# Reading a Binder Interface: NrdR Study Questions

A phenylalanine on an exposed loop is the landmark of this site: a large, greasy, aromatic side chain that a binder can surround. It belongs to the transcriptional repressor NrdR from Bacteria, which controls genes for ribonucleotide reductase. The binder is a 72-residue, three-helix miniprotein.

Target sequence: MRCPQCGSMETRVMETRTAEEGRTIRRRRECTACGFRFTTYERVEERKVLWISKKDGRREAFDRSKLVRGISRACERLPVSLDTIEDVAARIEARLRESGDEVSSMAIGELVMKELAEINKVAYVRFASVYREFTDLSSFQREIAKLVSRAGQPEAAGEKKEEKNAPKK

Starting binder sequence: QRYSAAEQRAVLDRILELANRMAREDDFEEIADLLVEAAELAMEARENTDDPEMYRAFQRILDAIMRFIESQ

Structure prediction before any mutation:
Amino acid sequence: MRCPQCGSMETRVMETRTAEEGRTIRRRRECTACGFRFTTYERVEERKVLWISKKDGRREAFDRSKLVRGISRACERLPVSLDTIEDVAARIEARLRESGDEVSSMAIGELVMKELAEINKVAYVRFASVYREFTDLSSFQREIAKLVSRAGQPEAAGEKKEEKNAPKK
Amino acid sequence: QRYSAAEQRAVLDRILELANRMAREDDFEEIADLLVEAAELAMEARENTDDPEMYRAFQRILDAIMRFIESQ
């Protein structure tokens, strides 16, 4: 154990006791280089709880099973395997745990949508539809109306336009 | 099975109908269902369309749906 005062690795255990019904080992140590005395504690490493902050200000513990169920719902009746869904959930959990002890529910939702966009676009739309409230629907309708009206439409009468000569692919 | 020109037109008309209904709807769950149906129709039609102009038409509709979602 490195001495916290001088950085020497030459330290010795003077005393060992158990604590917390055997869950913790307490040791008194002395640096033989500088004589500094210090205490260390040993515990079984526990996986840290990852907290999710919700839009309404609440906090809840991350639950991988809940994430899997949400992704599964978006993939209902789509050709997406359970193994794929589990892999997505595992990747998201690993990424979230690398970024800290607390994340927003929005950050999780964005990661899920990013994954689903590569896996199945309908699953992406379904997940987004549960996660987001869609607005500005009149503008969207007008865009769709334009695209539908122009689909397969020949050149308008009045002037013959010469299209670019290169075929499209 | 490949879509005929008549079937391609019918899908386009259905997608427009769904978009019109979304613009008149105030229930978020119903709007979501309509959007999902539009995406499903566009994707299925694209995958069954050989005509390059119609293929691009369905692709543009899918892209518009994706941009709309991303803007939300």
């Amino acid at each position: 154990m490195r001495c916290p005062q001088c950085g020497s690795m030459e330290t010795r255990v003077m005393e060992t006791r158990t604590a917390e019904e055997g869950r913790t080992i307490r040791r008194r140590r002395e640096c033989t280089a500088c004589g500094f005395r210090f205490t260390t504690y040993e515990r079984v490493e526990e996986r840290k709880v990852l907290w999710i902050s919700k839009k309404d200000g609440r906090r809840e513990a991350f639950d991988r099973s809940k994430l899997v169920r949400g992704i599964s719902r978006a993939c209902e009746r789509l050709p997406v395997s359970l193994d794929t869904i589990e892999d997505v959930a595992a990747r998201i959990e690993a990424r979230l745990r690398e970024s800290g002890d607390e994340v927003s529910s929005m950050a999780i939702g964005e990661l899920v949508m990013k994954e689903l966009a590569e896996i199945n676009k309908v699953a992406y739309v379904r997940f987004a539809s549960v996660y987001r409230e869609f607005t500005d629907l009149s503008s969207f309708q007008r865009e769709i109306a334009k695209l539908v009206s122009r689909a397969g439409q020949p050149e308008a009468a009045g002037e013959k336009k010469e299209e670019k000569n290169a075929p499209k692919k | 099975q490949r879509y005929s020109a008549a079937e391609q037109r019918a899908v386009l008309d259905r997608i427009l109908e769904l978009a019109n209904r979304m613009a008149r709807e105030d229930d978020f769950e119903e709007i979501a269902d309509l959007l999902v149906e539009a995406a499903e129709l566009a994707m299925e039609a694209r995958e069954n369309t050989d005509d390059p102009e119609m293929y691009r038409a369905f692709q543009r509709i899918l892209d518009a749906i994706m941009r709309f979602i991303e803007s939300q």

The landmark is the target's F134. In the starting design, the binder's I31, L35, F68, I69 and Q72 all touch it. Nearby, the target offers greasy L137 and F140, plus charged K121, R126 and E143.

Every structure and outcome here is computed, not measured, so experiments could tell a different story. Each variant is compared with the baseline, the best design so far, and replaces it only if predicted to bind better.

## 1. A32R

Binder residue A32, on helix 2, rests against the target's S129. Does the mutation A32R make this binder a better binder?

Result: Yes, it is predicted to be better, and it becomes the baseline. R32 still touches S129, now also hydrogen-bonds to its backbone, and reaches V130. The likely reason is that a long, polar side chain can do more here than alanine's single methyl group.

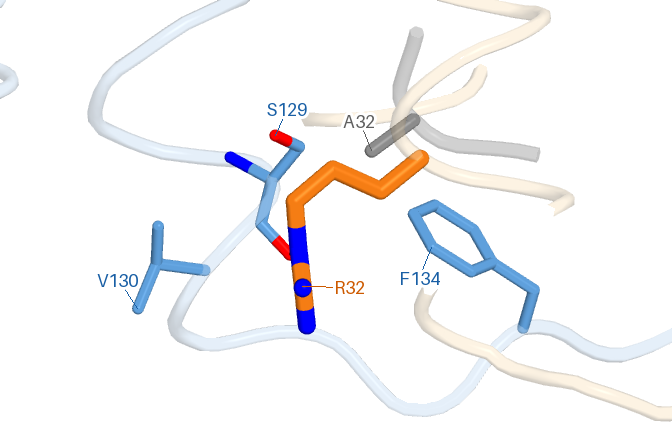
Close-up of A32R with target residues S129, V130 and F134; the old side chain is gray, the new one orange and the target blue. Throughout, dashed lines are the polar contacts of just the one model drawn; only those that persist from model to model count as bonds in the text.

## 2. A23F and R60Y

The binder's A23, on helix 1, touches the target's Q141. Its R60, on helix 3, lies against L147 and forms a salt bridge with E155. Do A23F and R60Y together hurt the binder's binding?

Result: No, predicted binding is essentially unchanged, and the baseline stays. F23 adds contact with the target's S138, while Y60 keeps L147 but gives up the salt bridge. Perhaps the added aromatic surface offsets the lost charge pair.

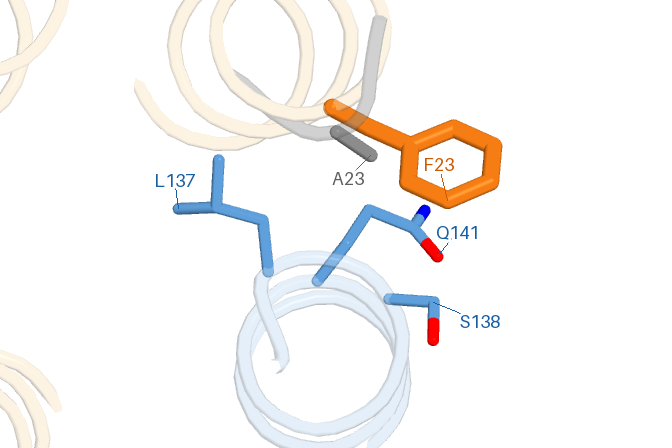
Close-up of A23F with target residues L137, S138 and Q141.

## 3. R60H and I69V

R60 has the same contacts as before. The binder's I69, near the end of helix 3, nestles against the target's Y124, V125 and A128, and its backbone hydrogen-bonds to R132. State whether R60H plus I69V is favourable or unfavourable for binding.

Result: Neither; it looks neutral in the prediction, so the baseline stays. V69 keeps the backbone bond and the contacts with Y124 and V125, trading A128 for F134. H60 keeps only L147. Valine is probably similar enough to isoleucine to do the same greasy job.

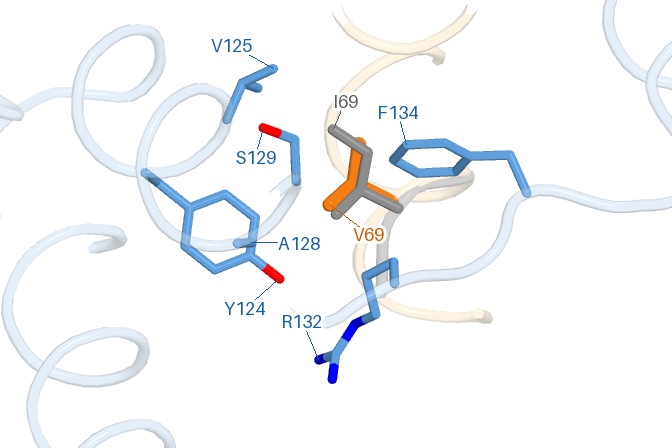
Close-up of I69V with target residues Y124, V125, A128, S129, R132 and F134.

## 4. R9S, I31F and E40D

On the binder, R9 grazes the target's V148 and A151, I31 sits against F134 and L137, and E40 forms a salt bridge with R126. Claim: the variant with R9S, I31F and E40D is a better binder than the baseline. Agree or disagree?

Result: Disagree; it is predicted to bind far worse, and the baseline stays. The model finds no trustworthy pose, so there are no new contacts to read. One possible factor is that aspartate, shorter than glutamate, reaches R126 less easily, but the three mutations cannot be separated.

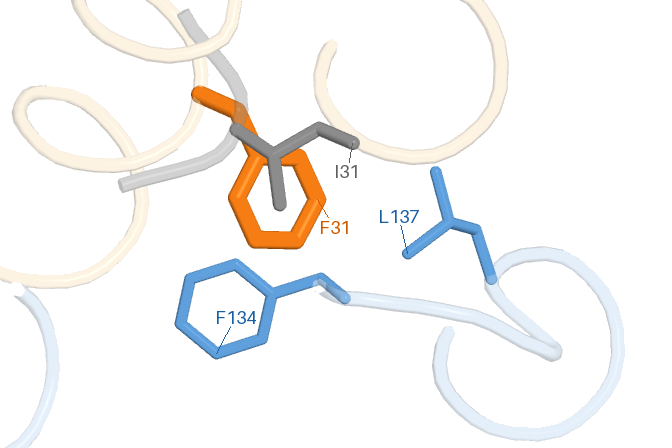
Close-up of I31F with target residues F134 and L137.

## 5. E70L

The binder's E70, close to the end of helix 3, lies against the target's Y124. I am working through a panel of designs and would really appreciate your view: does E70L make the binder stick better to the target?

Result: No, it is predicted to make binding worse, and the baseline stays. L70 only grazes Y124 and R132, and neighbouring I69 loses its backbone hydrogen bond to R132. Leucine's greasy side chain seems to find little to bury itself against here.

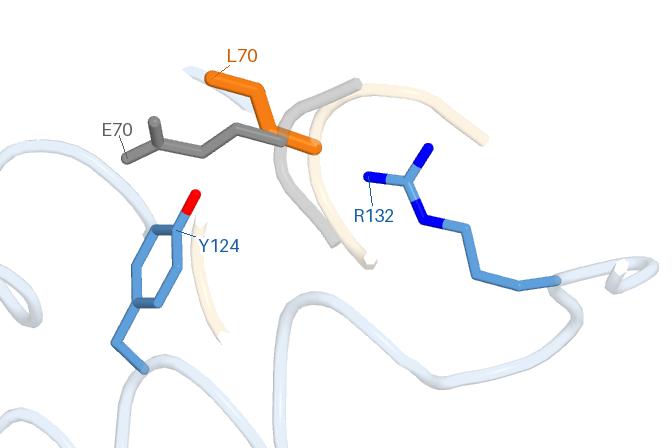
Close-up of E70L with target residues Y124 and R132.

## 6. R9L, L35W and A64E

R9 grazes V148 and A151 of the target. L35, in the middle of helix 2, sits against F134 and F140, and A64, on helix 3, lightly touches several residues including E143. Is the variant with R9L, L35W and A64E worth pursuing for binding?

Result: No, it is predicted to bind worse, and the baseline stays. W35 keeps both phenylalanines and adds V125, while L9 makes no lasting contact. E64 lies near the target's E143, and repulsion between these two negative charges may contribute.

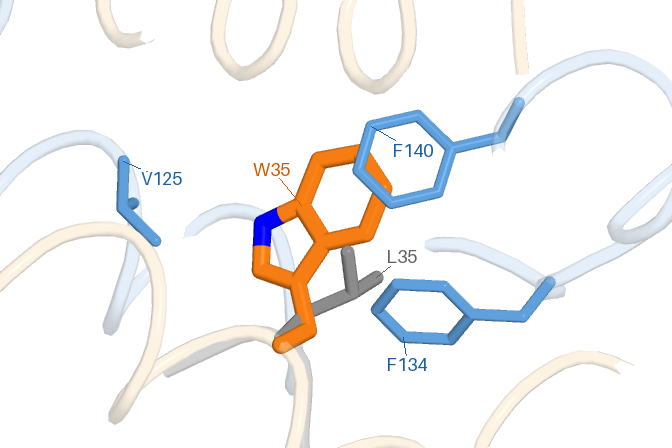
Close-up of L35W with target residues V125, F134 and F140.

## 7. R9K, F28P and L35K

The binder's F28, on helix 2, covers the target's E133 and F134. L35 again meets F134 and F140, and R9 has only its light contacts. Does combining R9K, F28P and L35K make this binder a better binder?

Result: No, a far worse one, by prediction, and the baseline stays. No reliable pose emerges. Proline fits poorly within a helix, so F28P may disturb helix 2, though the trio hides each mutation's share.

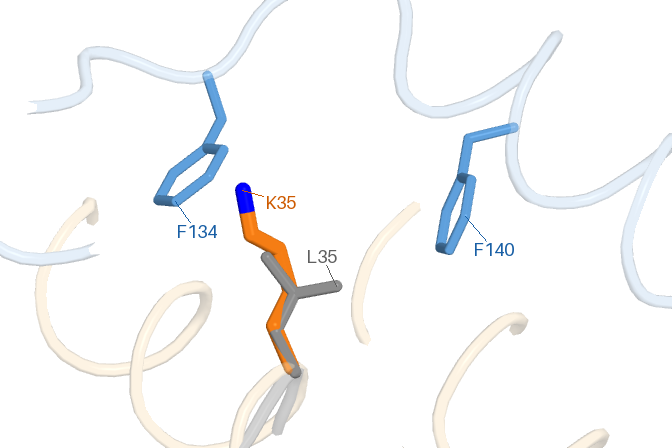
Close-up of L35K, laid onto the earlier design's pose, with target residues F134 and F140.

## 8. V36I, E40R and I61W

V36, on the binder's helix 2, touches the target's V125 and R126. E40 pairs with R126, and I61, on helix 3, sits against L147. Do V36I, E40R and I61W hurt the binder's binding?

Result: Yes, they are predicted to hurt it badly, and the baseline stays. The model cannot place this variant with confidence. E40R sets a positive charge where a negative one had paired with the target's R126, a plausible source of repulsion.

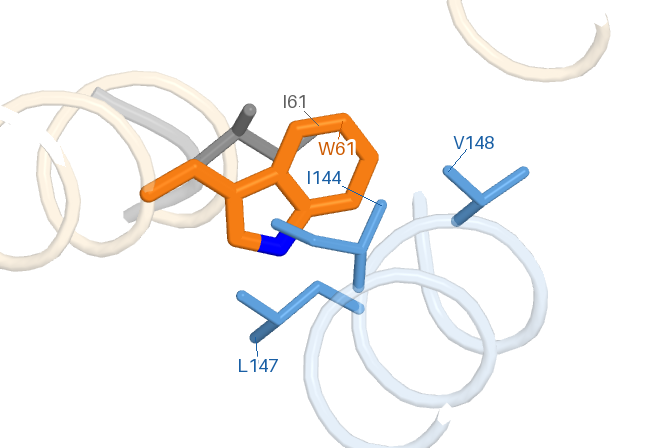
Close-up of I61W, laid onto the earlier design's pose, with target residues I144, L147 and V148.

## 9. L16E, E53H and M54I

The binder's L16, on helix 1, covers the target's A145 and V148. At the start of helix 3, E53 touches G152 and M54 touches A151 and G152. State whether L16E, E53H and M54I together are favourable or unfavourable for binding.

Result: Favourable, according to the prediction, and all three carry forward into the new baseline. E16 still touches A145 and V148, and I54 only skims A151. H53 hydrogen-bonds to the backbone of A151 and Q153, which may help, although R60 loses its salt bridge with E155. No single mutation can claim the gain.

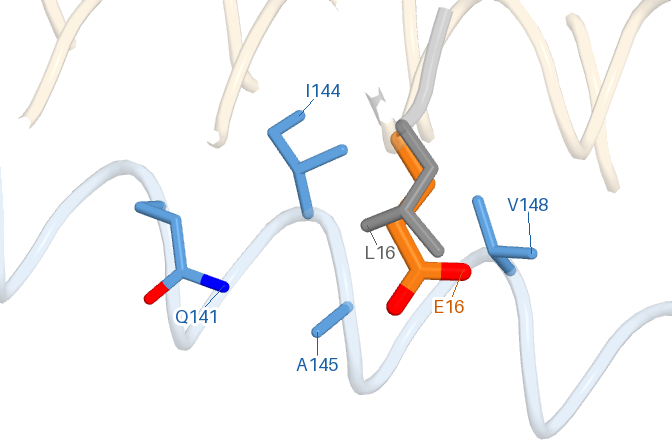
Close-up of L16E with target residues Q141, I144, A145 and V148.

## 10. E40V, Y55R and R56Q

E40 still pairs with the target's R126. On helix 3 of the binder, Y55 hydrogen-bonds to the backbone of P167, and R56 forms a salt bridge with E155. Claim: the variant with E40V, Y55R and R56Q is a better binder than the baseline. Agree or disagree?

Result: Disagree; it is predicted to bind worse, and the baseline stays. V40 touches V122 instead, while R55 and Q56 hold nothing steadily. Losing two salt bridges is a reasonable suspect.

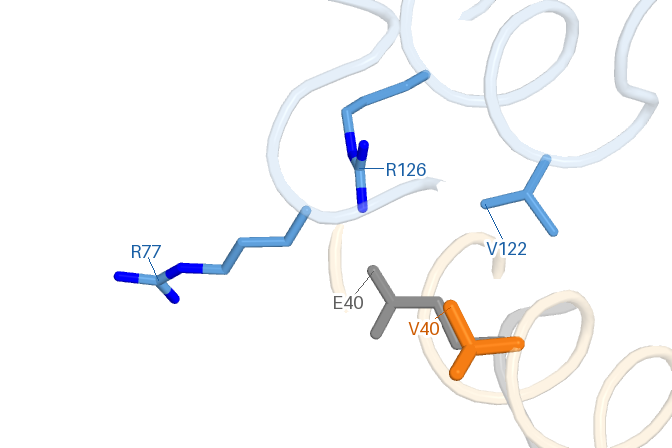
Close-up of E40V with target residues R77, V122 and R126.

## 11. F68Y

The binder's F68, on helix 3, meets the target's F134, L137 and F140. I am still sorting my panel and would value your view: does F68Y make the binder stick better to the target?

Result: No, predicted binding stays roughly where it was, and so does the baseline. Y68 keeps all three contacts and adds a hydrogen bond to the backbone of T135. The contacts do not show why that extra bond brings no gain.

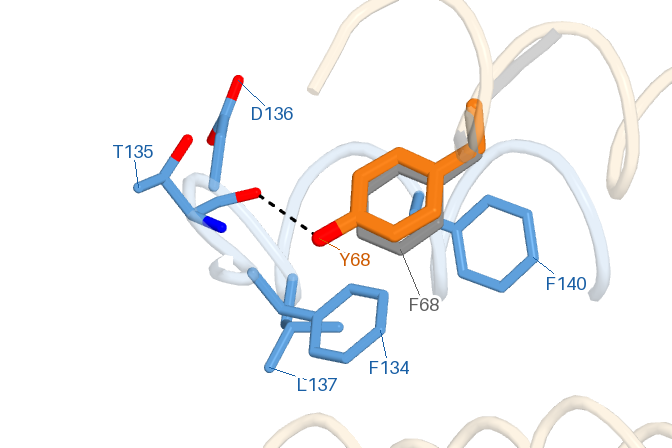
Close-up of F68Y with target residues F134, T135, D136, L137 and F140.

## 12. E16I, A39T and F68S

E16 covers the target's A145 and V148, A39 on helix 2 touches V125, and F68 fills the same greasy spot as before. Is the variant with E16I, A39T and F68S worth pursuing for binding?

Result: No, it is predicted to bind far worse, and the baseline stays. The whole pose shifts. S68 keeps L137 and bonds to the backbone of F140, but loses F134. Small, polar serine probably cannot replace phenylalanine's greasy bulk, though the other two mutations may also matter.

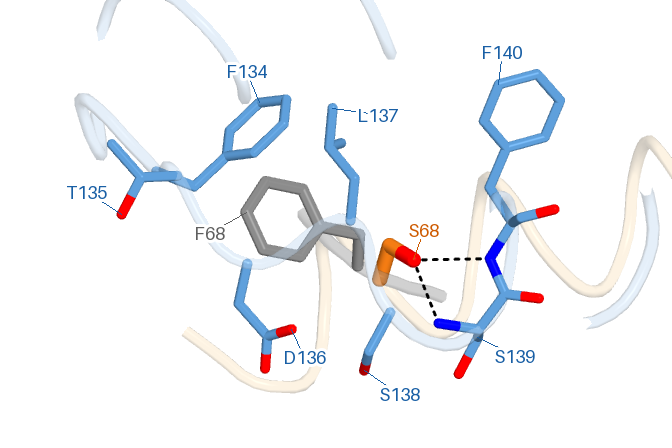
Close-up of F68S with target residues F134, T135, D136, L137, S138, S139 and F140.

## 13. L35M

L35 of the binder still sits against the target's F134 and F140. Does L35M, on its own, make this binder a better binder?

Result: No, a far worse one in the prediction, and the baseline stays. The model offers no dependable pose. Both side chains are greasy and similar in size, so the contacts do not explain so large a drop.

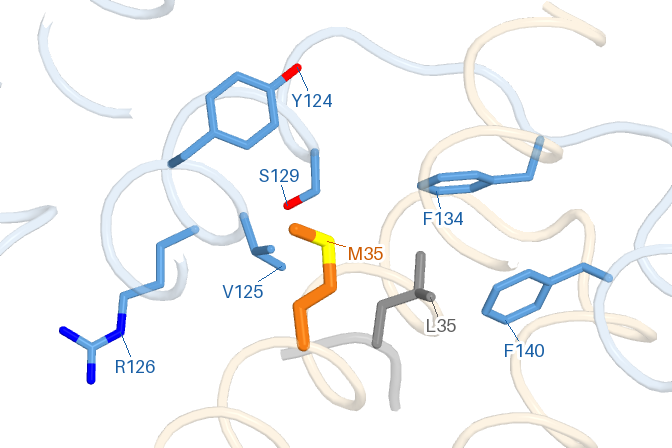
Close-up of L35M, laid onto the earlier design's pose, with target residues Y124, V125, R126, S129, F134 and F140.

## 14. A23V and M66V

A23 touches the target's Q141, and the binder's M66, on helix 3, touches A117, K121 and Y124. Do A23V and M66V hurt the binder's binding?

Result: No, they are predicted to help, and both carry forward into the new baseline. V23 keeps Q141 and gains L137; V66 keeps K121 and Y124 but leaves A117. The extra greasy contact at L137 may contribute, but the pair was not separated.

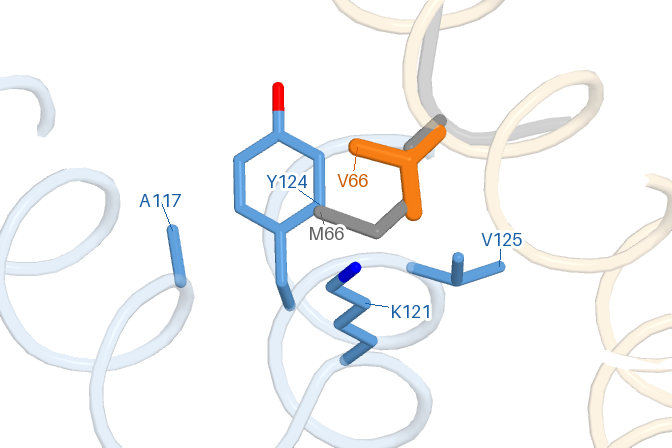
Close-up of M66V with target residues A117, K121, Y124 and V125.

## 15. I31K, A38Q and E44R

I31 sits against the target's F134 and L137, whereas A38 and E44, also on helix 2, have no steady contact. State whether I31K, A38Q and E44R are favourable or unfavourable for binding.

Result: Neither; the prediction is neutral, and the baseline stays. K31 still touches F134 and L137, Q38 only brushes the target, and R44 remains free. The carbon-rich part of lysine's long side chain may stand in for isoleucine.

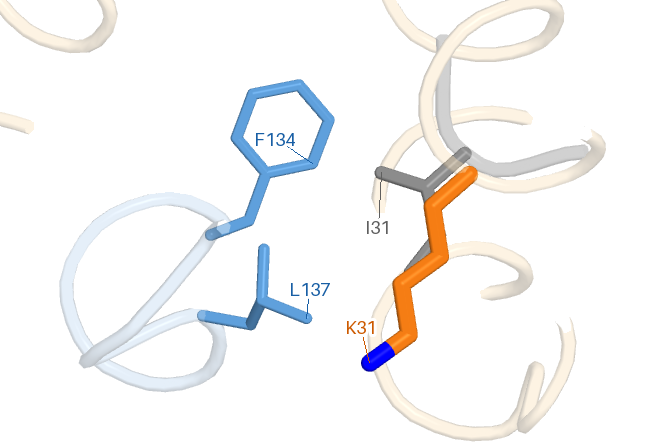
Close-up of I31K with target residues F134 and L137.

## 16. E25V, R32T and D63E

The binder's E25 lightly touches the target's L137, R32 lies against S129 and V130, and D63, on helix 3, forms a salt bridge with K121. Claim: the variant with E25V, R32T and D63E is a better binder than the baseline. Agree or disagree?

Result: Disagree; it is predicted to bind far worse, and the baseline stays. No pose can be trusted. Threonine is shorter than arginine and uncharged, so it may lose reach at position 32, but the blame cannot be assigned.

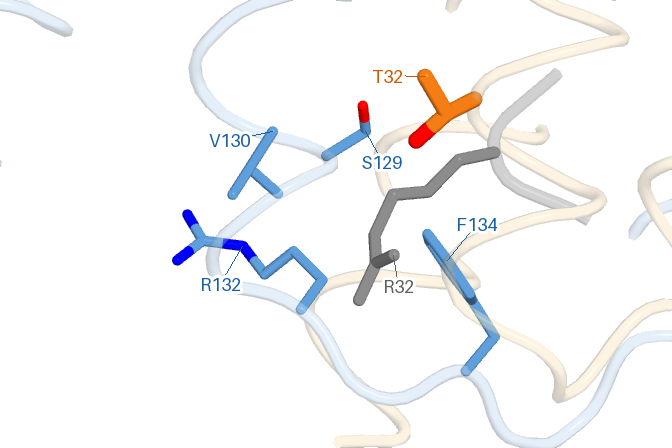
Close-up of R32T, laid onto the earlier design's pose, with target residues S129, V130, R132 and F134.

## 17. L12E, R60L and E70D

L12, on the binder's helix 1, covers the target's V148 and A151. R60 touches L147 but sits near like-charged R150, and E70 rests on Y124. Looking at the panel once more, do L12E, R60L and E70D make the binder stick better to the target?

Result: No, they are predicted to make binding far worse, and the baseline stays. Again, no pose is convincing. L12E puts a charge against a greasy patch, a possible cause that this trio cannot isolate.

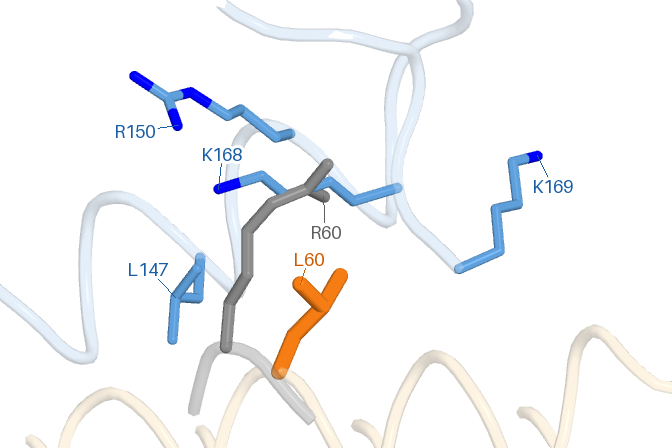
Close-up of R60L with target residues L147, R150, K168 and K169.

## The final design

The overall best is the variant from question 14. It carries A32R, L16E, E53H, M54I, A23V and M66V, and is predicted to bind far better than the starting design.

Final binder sequence: QRYSAAEQRAVLDRIEELANRMVREDDFEEIRDLLVEAAELAMEARENTDDPHIYRAFQRILDAIVRFIESQ

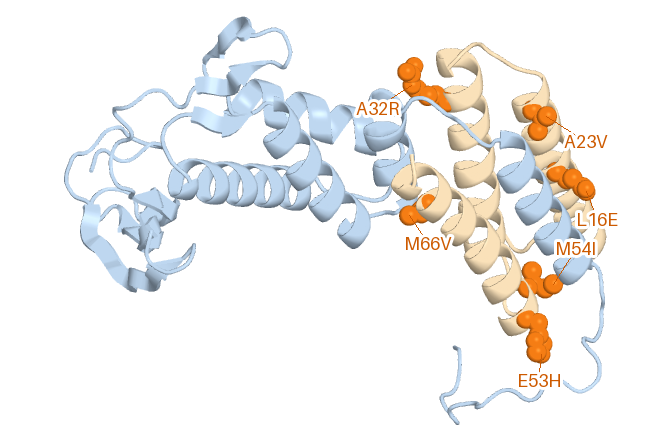
The whole final complex, with the target pale blue, the binder pale orange and the side chains that differ from the start shown as orange spheres.

## What this target wants from a binder

The predictions favor a greasy core around the target's F134, L137 and F140. The binder's L35 is its most sensitive tested position: methionine alone is predicted to be very costly, and tryptophan and lysine also appear in losing combinations. Position 68 wants an aromatic ring; tyrosine is tolerated, while serine appears in a much weaker trio. Position 31 is less strict, since lysine is tolerated in one combination. Valine seems acceptable at 69.

Around that core, the predictions favor matched charge and polarity. Keep glutamate at 40, facing the target's R126: aspartate, arginine and valine all appear in losing variants, though never alone. Aspartate at 63, facing K121, is also worth keeping, on weaker evidence. Arginine at 32, beside S129, has the clearest support, because it was tested alone. Glutamate at 70 is better kept than replaced by leucine.

On helix 1, leucine at 12 suits V148 and A151, glutamate at 16 is compatible with a strong design, and valine at 23 belongs to a winning pair. Position 60 tolerates tyrosine or histidine in the combinations tried.

Avoid negative charge near the target's E143, positive charge at 40, and proline within helix 2. These last cautions rest on combined mutations, so treat them as leads rather than rules.